Researcher: The antibody Fv covers a patch of helix, strand and loop on the bacterial RNA-binding protein YhbY.

The target is: MQLAGFQRKHLKGLAHGLKPIVFVGKEGLTDPVHDAVEEALLGHELIKVRFLDFKDQRKDLAEKLAKKSQSALVGMIGHLAILYRPHPEPEHRRVELPTKKDKKEKKKDK

The starting design is: VH: QVKLQQSGAEFVKAGASVKLSCKTSGYTFTDFKMHWVKQSPGQGLEWIGEINPYKDETNYNQKFKGKATLTVDKSSSTAYMHLNSLTSEDSAVYYCTSEYDDPGSWGQGTTVTVSS VL: DIELTQSPLSLPVSLGDQASISCTSSQSLLPFKNVYFLHWYLQKPGQSPKLLIYTAYYRQSGVPDRFSGSGSGTDFTLKISRVEAADLGIYFCSQDSQLPDTFGGGTKLEIK

This is the structural model for those sequences.
């Protein structure tokens, strides 16, 4: 999933203060971890992932998680990874992304 | 190295106010919430409240609403707690604690002693 | 408010013993797929509390593997497989599943 820069900023701003709900232990990207990511994205669309180890590898692991879940890696807040995937059914979506149209309207209002 | 350096001990009279500080280093201050916790002598820990320094949003334990006010200064990476109308029941050690996940996310504590 | 009740209040041990500390919440900690926002801290004399276990099961960086957390629903346990002198102090559980955050009353781990 591809995100424009202003969309990443928006999602990162929304992610501040969220608690991580997916945890990656010493065993790495196990099937239970991938299942947890899938369920968290379906329930919350925007999630944080905590790595219990893997200091220098955290971003690479986060990219692998995003690829497998077909989500976007929005970025990192500290050492937590931010993943985003909108709900497949539009009426169940809770996280709104700004578009180029919304960006134009925001500038006009200023 | 993550470090939460709290301000020094306070010895104040009942009815006064104090402002405690918690200066952070070693991580991006605005990335994580800051919490404040009270430890009374011989007692457990009480959560006072939290502040999201990115959004400047607070949540307080109802017990401490009107007693405590949490603020931040983003430019100095410092969190503050203002305690008003002090009584002897406010005599305690006060900790700041960051949601950052490395060791050392608690400050060393600030002792407040309130005399009548 | 969620009340956390720790047991025992005092736990005398010999070095090398196994120790087990209980934390019981007044209501379920609202799990999301086995994520319980229940944490364990150790406070050594003259020091601030230090995080040992977060979300019931996961050791904080630098915490030895002789520490383990378990439990679900309302009943949670911290175990120490072989107590060392460095493990002595007061253990607290905490929850941040619902505001306000709350702490257990503490369990003092001390030498017999």
């Amino acid at each position: 999933m591809q995100l424009a820069g202003f969309q990443r900023k928006h999602l990162k701003g929304l992610a501040h203060g969220l608690k991580p709900i997916v945890f990656v232990g010493k065993e790495g990207l196990t099937d239970p971890v991938h299942d947890a990511v899938e369920e968290a994205l379906l329930g919350h669309e925007l999630i944080k992932v905590r790595f219990l180890d893997f200091k220098d590898q955290r971003k690479d692991l986060a990219e692998k998680l995003a690829k497998k879940s077909q989500s976007a890696l929005v970025g990192m807040i500290g050492h937590l990874a931010i993943l985003y995937r909108p709900h497949p059914e539009p009426e169940h979506r809770r996280v709104e992304l700004p578009t180029k149209k919304d960006k134009k309207e925001k500038k006009k209002d200023k | 190295q993550v470090k939460l350096q709290q301000s020094g001990a306070e010895f104040v009279k009942a009815g006064a106010s104090v402002k405690l500080s918690c200066k952070t280093s070693g991580y991006t201050f605005t990335d994580f919430k800051m919490h404040w916790v009270k430890q009374s002598p011989g007692q457990g820990l009480e959560w006072i409240g939290e502040i999201n320094p990115y959004k400047d949003e607070t949540n307080y334990n109802q017990k401490f609403k009107g007693k405590a006010t949490l603020t931040v200064d983003k430019s100095s990476s410092t969190a503050y707690m203002h305690l008003n109308s002090l009584t002897s029941e406010d005599s305690a050690v006060y900790y700041c604690t960051s949601e950052y996940d490395d060791p050392g996310s608690w400050g060393q504590g600030t002792t407040v002693t309130v005399s009548s | 408010d969620i009340e956390l009740t720790q047991s025992p209040l005092s736990l005398p041990v010999s070095l090398g013993d196994q120790a087990s500390i209980s934390c019981t919440s007044s209501q379920s900690l609202l799990p999301f797929k086995n994520v319980y926002f229940l944490h364990w801290y150790l406070q050594k004399p003259g020091q601030s509390p230090k995080l040992l276990i977060y979300t019931a099961y996961y050791r904080q960086s630098g915490v030895p593997d002789r520490f383990s957390g378990s439990g679900s629903g309302t009943d949670f346990t911290l175990k120490i497989s072989r107590v060392e002198a460095a493990d002595l102090g007061i253990y607290f559980c905490s929850q941040d599943s619902q505001l306000p955050d709350t702490f257990g009353g503490g369990t003092k781990l001390e030498i017999k």

Modeller: Every structure and outcome here comes from prediction, not experiment. H: and L: mark the binder's heavy and light chains, each numbered sequentially; target residues have no prefix.

Researcher: The first step combines H:p.Phe32Glu, L:p.Phe32Thr and L:p.Tyr58Phe. H:Phe32 rests against Ile77, Gly78 and Leu80, L:Phe32 against Ile21, Ala40 and His44, and L:Tyr58 against Phe23 and Leu52. What happens?

Modeller: Predicted affinity falls sharply, with no reliable pose. Glutamate probably suits that hydrophobic patch poorly, though its effect isn't isolated.

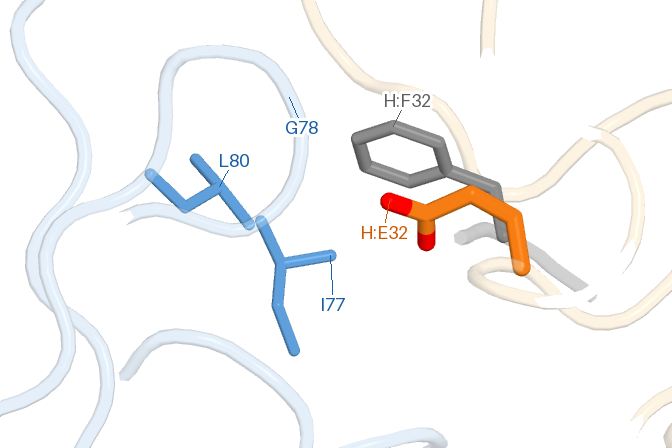
H:p.Phe32Glu is overlaid on the earlier pose near Ile77, Gly78 and Leu80 (old side chain gray, new orange, target blue). In every panel, a dashed line is a polar contact in that particular model; only those that persist from model to model count as bonds in the text.

Researcher: And L:p.Phe32Leu, L:p.Phe37Tyr and L:p.Tyr54Val? L:Phe37 touches Lys19; framework residue L:Tyr54 meets Phe23, Arg50 and Leu52.

Modeller: This is expected to enhance affinity and becomes the baseline. Leucine keeps only Ile21 and valine grazes Phe23, but L:Tyr37 hydrogen-bonds to the Pro20 backbone, which may outweigh the lost packing.

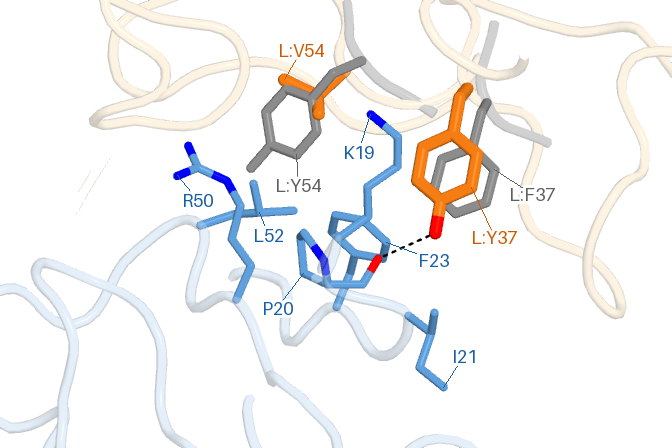
L:p.Phe37Tyr and L:p.Tyr54Val appear with Lys19, Pro20, Phe23 and Arg50.

Researcher: What about L:p.Val35Leu, L:p.Ser97Thr and L:p.Asp101Asn? Only L:Val35 has a steady contact, with Ile21.

Modeller: Predicted affinity rises, and all three carry forward. The longer leucine reaches both Ile21 and Phe23, plausibly covering more hydrophobic surface.

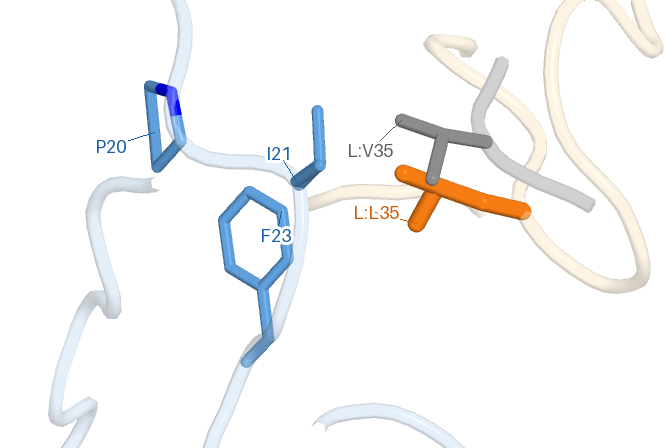
L:p.Val35Leu appears with Ile21 and Phe23.

Researcher: Next come H:p.Asp101Thr, L:p.Tyr58His and L:p.Asp96Leu. The aspartates form salt bridges with Arg50 and Lys19 respectively; the tyrosine covers Phe23 and Leu52.

Modeller: The calculation disfavors them. Hydrogen bonds remain, but both bridges vanish and histidine loses Phe23; any of these losses could matter.

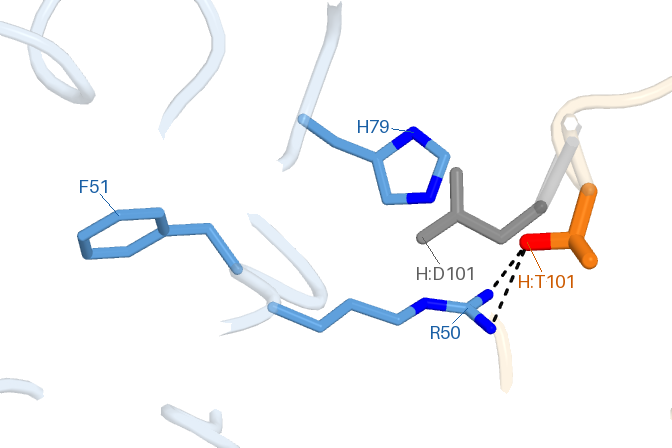
H:p.Asp101Thr appears with Arg50 and His79.

Researcher: And H:p.Asp31Ala, L:p.Tyr37Met and L:p.Arg59Ser? H:Asp31 touches His16 and Ile77, L:Tyr37 bonds to Pro20, and L:Arg59 lies near the like-charged Lys26.

Modeller: This is expected to be a much weaker binder, of uncertain placement. Losing the tyrosine's ring and hydroxyl may outweigh any relief from repulsion.

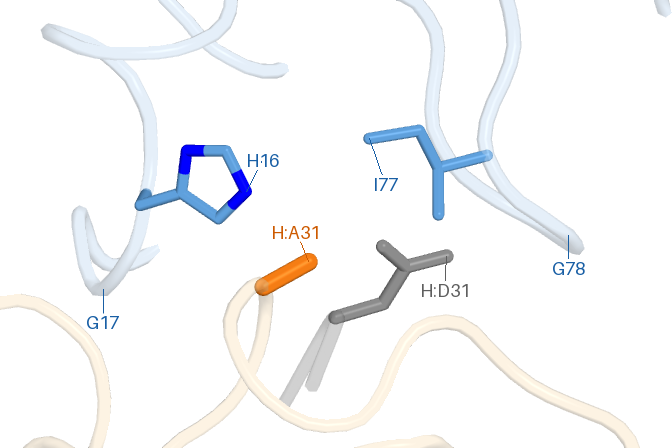
H:p.Asp31Ala appears with His16 and Ile77.

Researcher: L:p.Leu32Phe, L:p.Tyr37Phe and L:p.Val54Tyr restore starting residues. The current ones touch Ile21, Lys19 and Pro20, and the Phe23 patch, respectively. The result?

Modeller: Predicted affinity falls steeply, and no dependable pose emerges. Phenylalanine cannot make the Pro20 hydrogen bond, one possible cause.

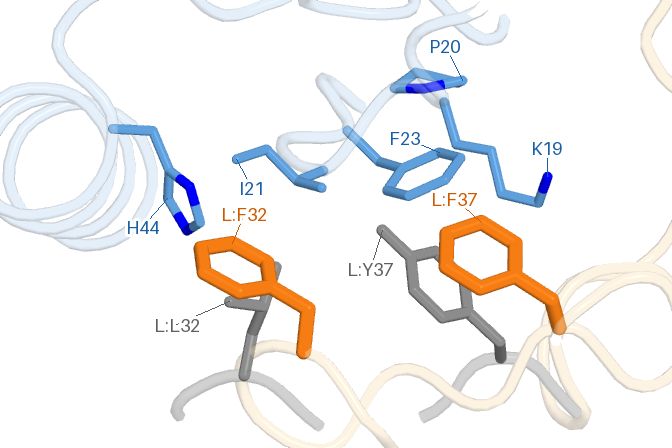
L:p.Leu32Phe and L:p.Tyr37Phe appear with Lys19, Pro20, Ile21 and His44.

Researcher: What of L:p.Val54Ser, L:p.Thr55Asp and L:p.Tyr58Lys? All three old residues touch Phe23.

Modeller: They are computed to be very unfavorable, leaving the pose unresolved. Polar and charged groups probably make poor partners for that aromatic ring.

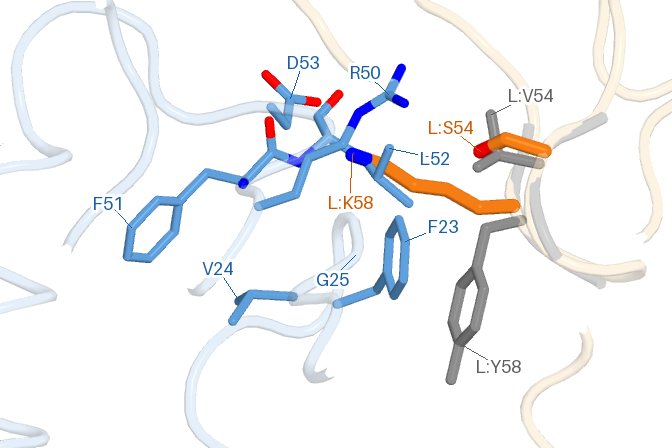
L:p.Tyr58Lys and L:p.Val54Ser are overlaid on the earlier pose near Phe23, Arg50 and Leu52.

Researcher: And H:p.Phe29Ile with H:p.Pro103Leu, where neither residue steadily touches the target?

Modeller: The calculation favors them, giving a new baseline. Neither gains a contact, but the Arg50 salt bridge passes from H:Asp101 to H:Asp102. Removing proline may let CDR-H3 rearrange.

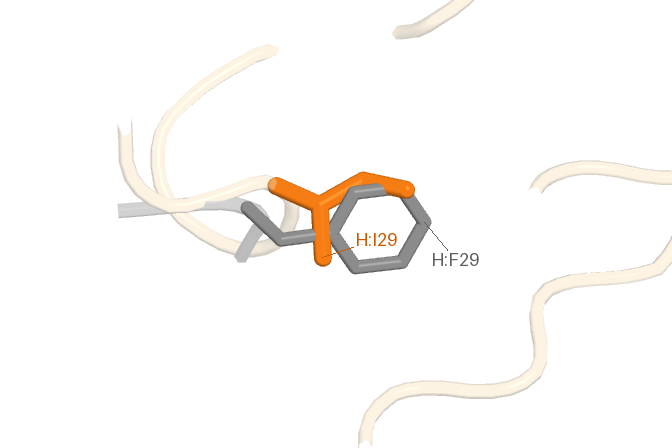
H:p.Phe29Ile appears with no target residue nearby.

Researcher: Now take H:p.Tyr54Arg, H:p.Tyr100Leu and L:p.Tyr37Phe. H:Tyr54 lies against Gly13 and His16; H:Tyr100 hydrogen-bonds to His79, and L:Tyr37 to Pro20.

Modeller: These are expected to reduce affinity greatly. Arginine bonds to His16, but the Gly13, His79 and Pro20 contacts disappear, as does H:Lys55's hold on His16. The losses probably add up.

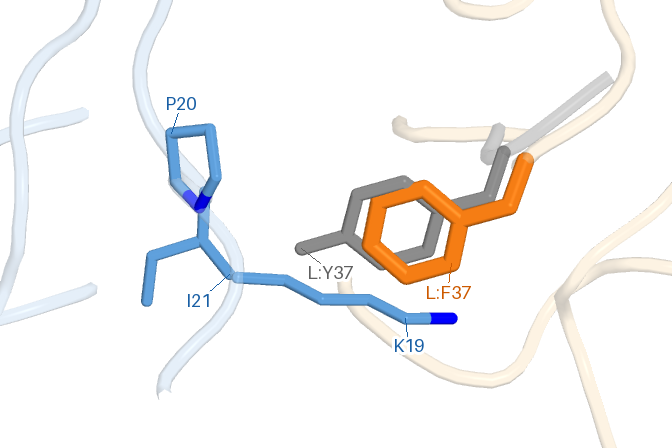
L:p.Tyr37Phe appears with Lys19 and Pro20.

Researcher: How about H:p.Tyr54Ile, L:p.Leu35Tyr and L:p.Thr97Asp? H:Tyr54 covers Gly13 and His16, L:Leu35 spans Ile21 and Phe23, and L:Thr97 grazes Lys19.

Modeller: Predicted affinity falls heavily. Isoleucine loses Gly13, L:Tyr35 trades Ile21 for Val22, and L:Asp96 loses its salt bridge. The bulkier ring may displace CDR-L1, since L:Leu32 also leaves Ile21.

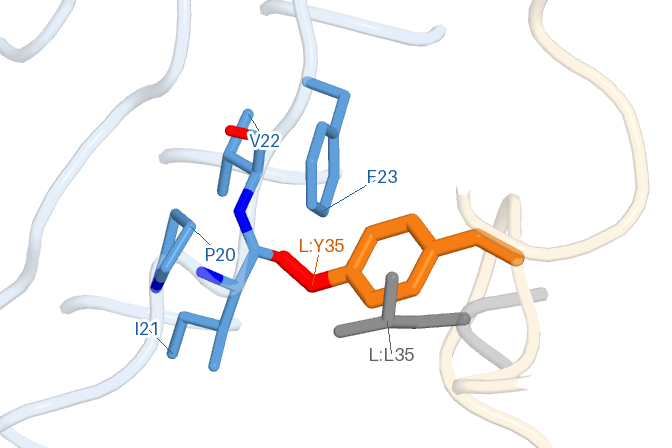
L:p.Leu35Tyr appears with Ile21, Val22 and Phe23.

Researcher: And H:p.Thr30Ile, L:p.Leu30Gln and L:p.Pro31Ala? Only H:Thr30 reaches the target, brushing His16.

Modeller: This is expected to be a stronger binder and becomes the baseline. The mutated residues gain nothing directly, but L:Leu32 now touches Glu39, and L:Lys33 makes a backbone hydrogen bond to it. CDR-L1 may settle better without proline.

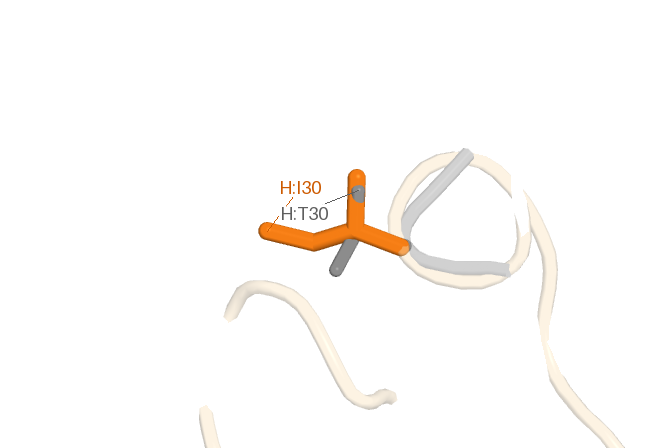
H:p.Thr30Ile appears with no target residue close enough to draw.

Researcher: What about H:p.Asp102Tyr and L:p.Thr55Ser? The aspartate pairs with Arg50; the threonine touches Phe23.

Modeller: They are computed to be unfavorable. Serine keeps Phe23, while tyrosine moves to Pro20. Losing the salt bridge and CDR-L1's Glu39 contacts may explain it.

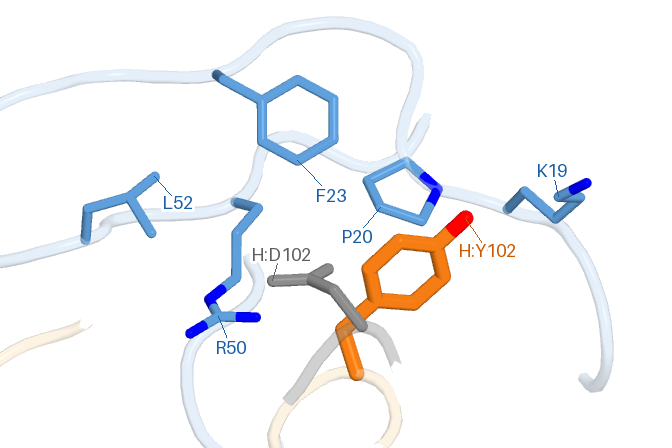
H:p.Asp102Tyr appears with Pro20 and Arg50.

Researcher: Consider H:p.Tyr54Gly, L:p.Leu32Gln and L:p.Tyr37Gly. The leucine touches Ile21, Glu39 and Ala40; the tyrosines cover Gly13, His16, Lys19 and Pro20.

Modeller: The calculation strongly disfavors this step. Glutamine keeps Ile21 and bonds to His44, but the glycines make almost no contact. New hydrogen bonds apparently cannot replace two rings.

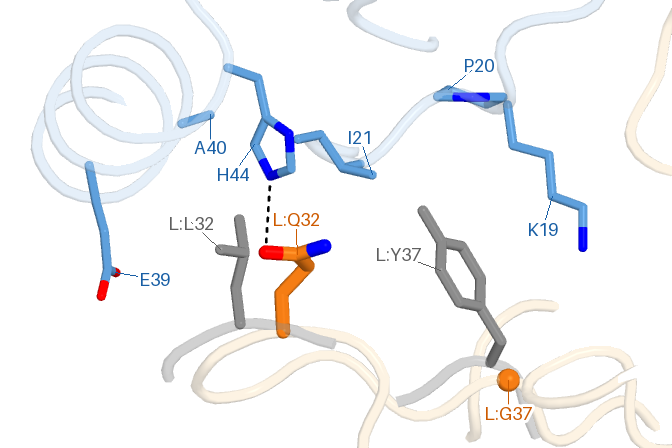
L:p.Leu32Gln and L:p.Tyr37Gly appear with Lys19, Pro20, Ile21 and His44.

Researcher: And H:p.Tyr54Phe, H:p.Tyr100Trp and H:p.Asp102Ile, whose old residues engage Gly13 and His16, His79, and Arg50 respectively?

Modeller: Predicted affinity falls. All three still touch those partners, but the His79 hydrogen bond, the Arg50 salt bridge and CDR-L1's Glu39 contacts go. Extra nonpolar contact seemingly fails to compensate.

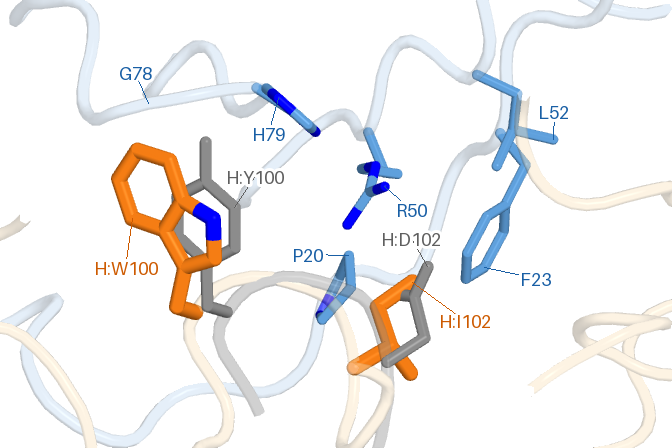
H:p.Asp102Ile and H:p.Tyr100Trp appear with Phe23, Arg50, Gly78 and His79.

Researcher: What of H:p.Asp102Ser and L:p.Leu32Phe, replacing Arg50's partner and the leucine against Ile21, Glu39 and Ala40?

Modeller: Predicted affinity is about unchanged, so the baseline stays. Serine hydrogen-bonds to Arg50, phenylalanine adds His44, and L:Lys33 forms a salt bridge with Glu39, perhaps balancing the one lost.

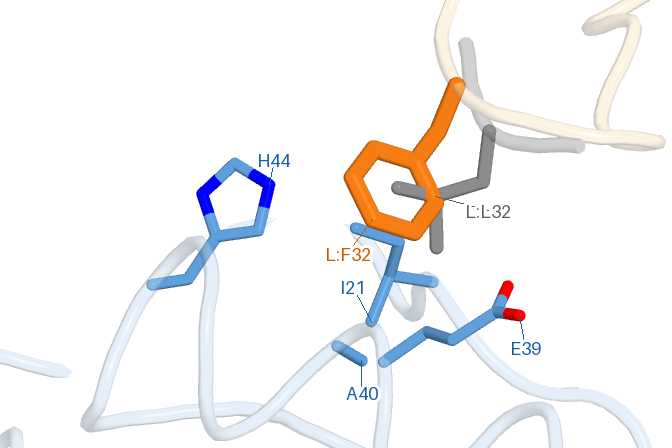
L:p.Leu32Phe appears with Ile21, Glu39, Ala40 and His44.

Researcher: And H:p.Asp101Gln, L:p.Tyr37Gln and L:p.Gln60Met? L:Tyr37 holds Lys19 and Pro20; the others only skim the Arg50 area.

Modeller: These are expected to reduce affinity. L:Gln37 merely brushes Lys19 and Ile21 while the other two stay marginal, so losing tyrosine is the likeliest cause.

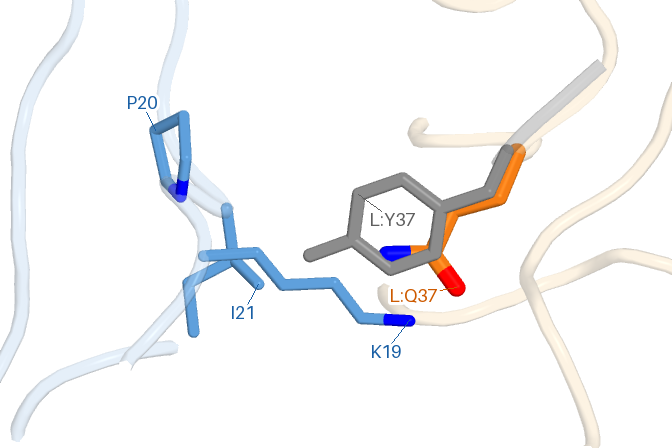
L:p.Tyr37Gln appears with Lys19, Pro20 and Ile21.

Researcher: How do H:p.Tyr100Val and H:p.Asp102Ser fare, replacing the partners of His79 and Arg50?

Modeller: They are computed to be roughly neutral and aren't kept. Valine loses His79, while serine, L:Gln60 and the H:Asp101 backbone hydrogen-bond to Arg50. The His79 contact seems dispensable here.

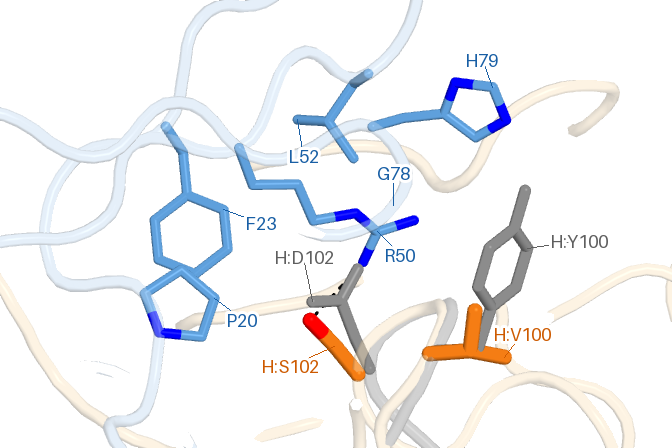
H:p.Asp102Ser and H:p.Tyr100Val appear with Arg50 and His79.

Researcher: Which design comes out best?

Modeller: It carries H:p.Phe29Ile, H:p.Thr30Ile, H:p.Pro103Leu, L:p.Leu30Gln, L:p.Pro31Ala, L:p.Phe32Leu, L:p.Val35Leu, L:p.Phe37Tyr, L:p.Tyr54Val, L:p.Ser97Thr and L:p.Asp101Asn. Its interface is confidently modelled, and its predicted affinity is far above the starting design's.

Its sequence is: VH: QVKLQQSGAEFVKAGASVKLSCKTSGYTIIDFKMHWVKQSPGQGLEWIGEINPYKDETNYNQKFKGKATLTVDKSSSTAYMHLNSLTSEDSAVYYCTSEYDDLGSWGQGTTVTVSS VL: DIELTQSPLSLPVSLGDQASISCTSSQSLQALKNLYYLHWYLQKPGQSPKLLIVTAYYRQSGVPDRFSGSGSGTDFTLKISRVEAADLGIYFCSQDTQLPNTFGGGTKLEIK

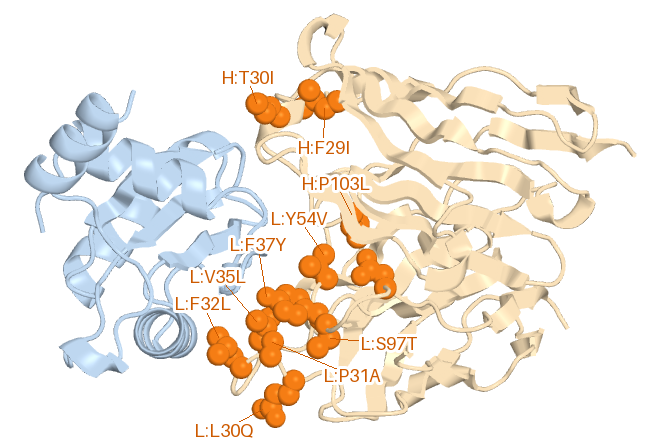
The final complex shows the target in pale blue, the binder in pale orange and the mutated side chains as orange spheres.

Researcher: So what does this target want?

Modeller: The mutations come in groups, so individual roles are inferred. The predictions favor uncharged packing over Ile21, Phe23 and Leu52, from L:Leu32, L:Leu35, L:Val54, L:Thr55 and L:Tyr58, and over Ile77 and Leu80, from H:Phe32. They favor L:Tyr37, with its ring on Lys19 and hydroxyl toward the Pro20 backbone, and a ring such as H:Tyr54 against Gly13 and His16.

The basic residues appear to want polar partners: L:Asp96 for Lys19, and H:Asp102, or a serine there, for Arg50. Both steps that replace a proline beside contact residues are also favored.

The predictions argue against charges on the hydrophobic patches, bulky replacements for L:Leu35 or H:Asp102, and giving up L:Tyr37, whose loss is disfavored in every combination tried.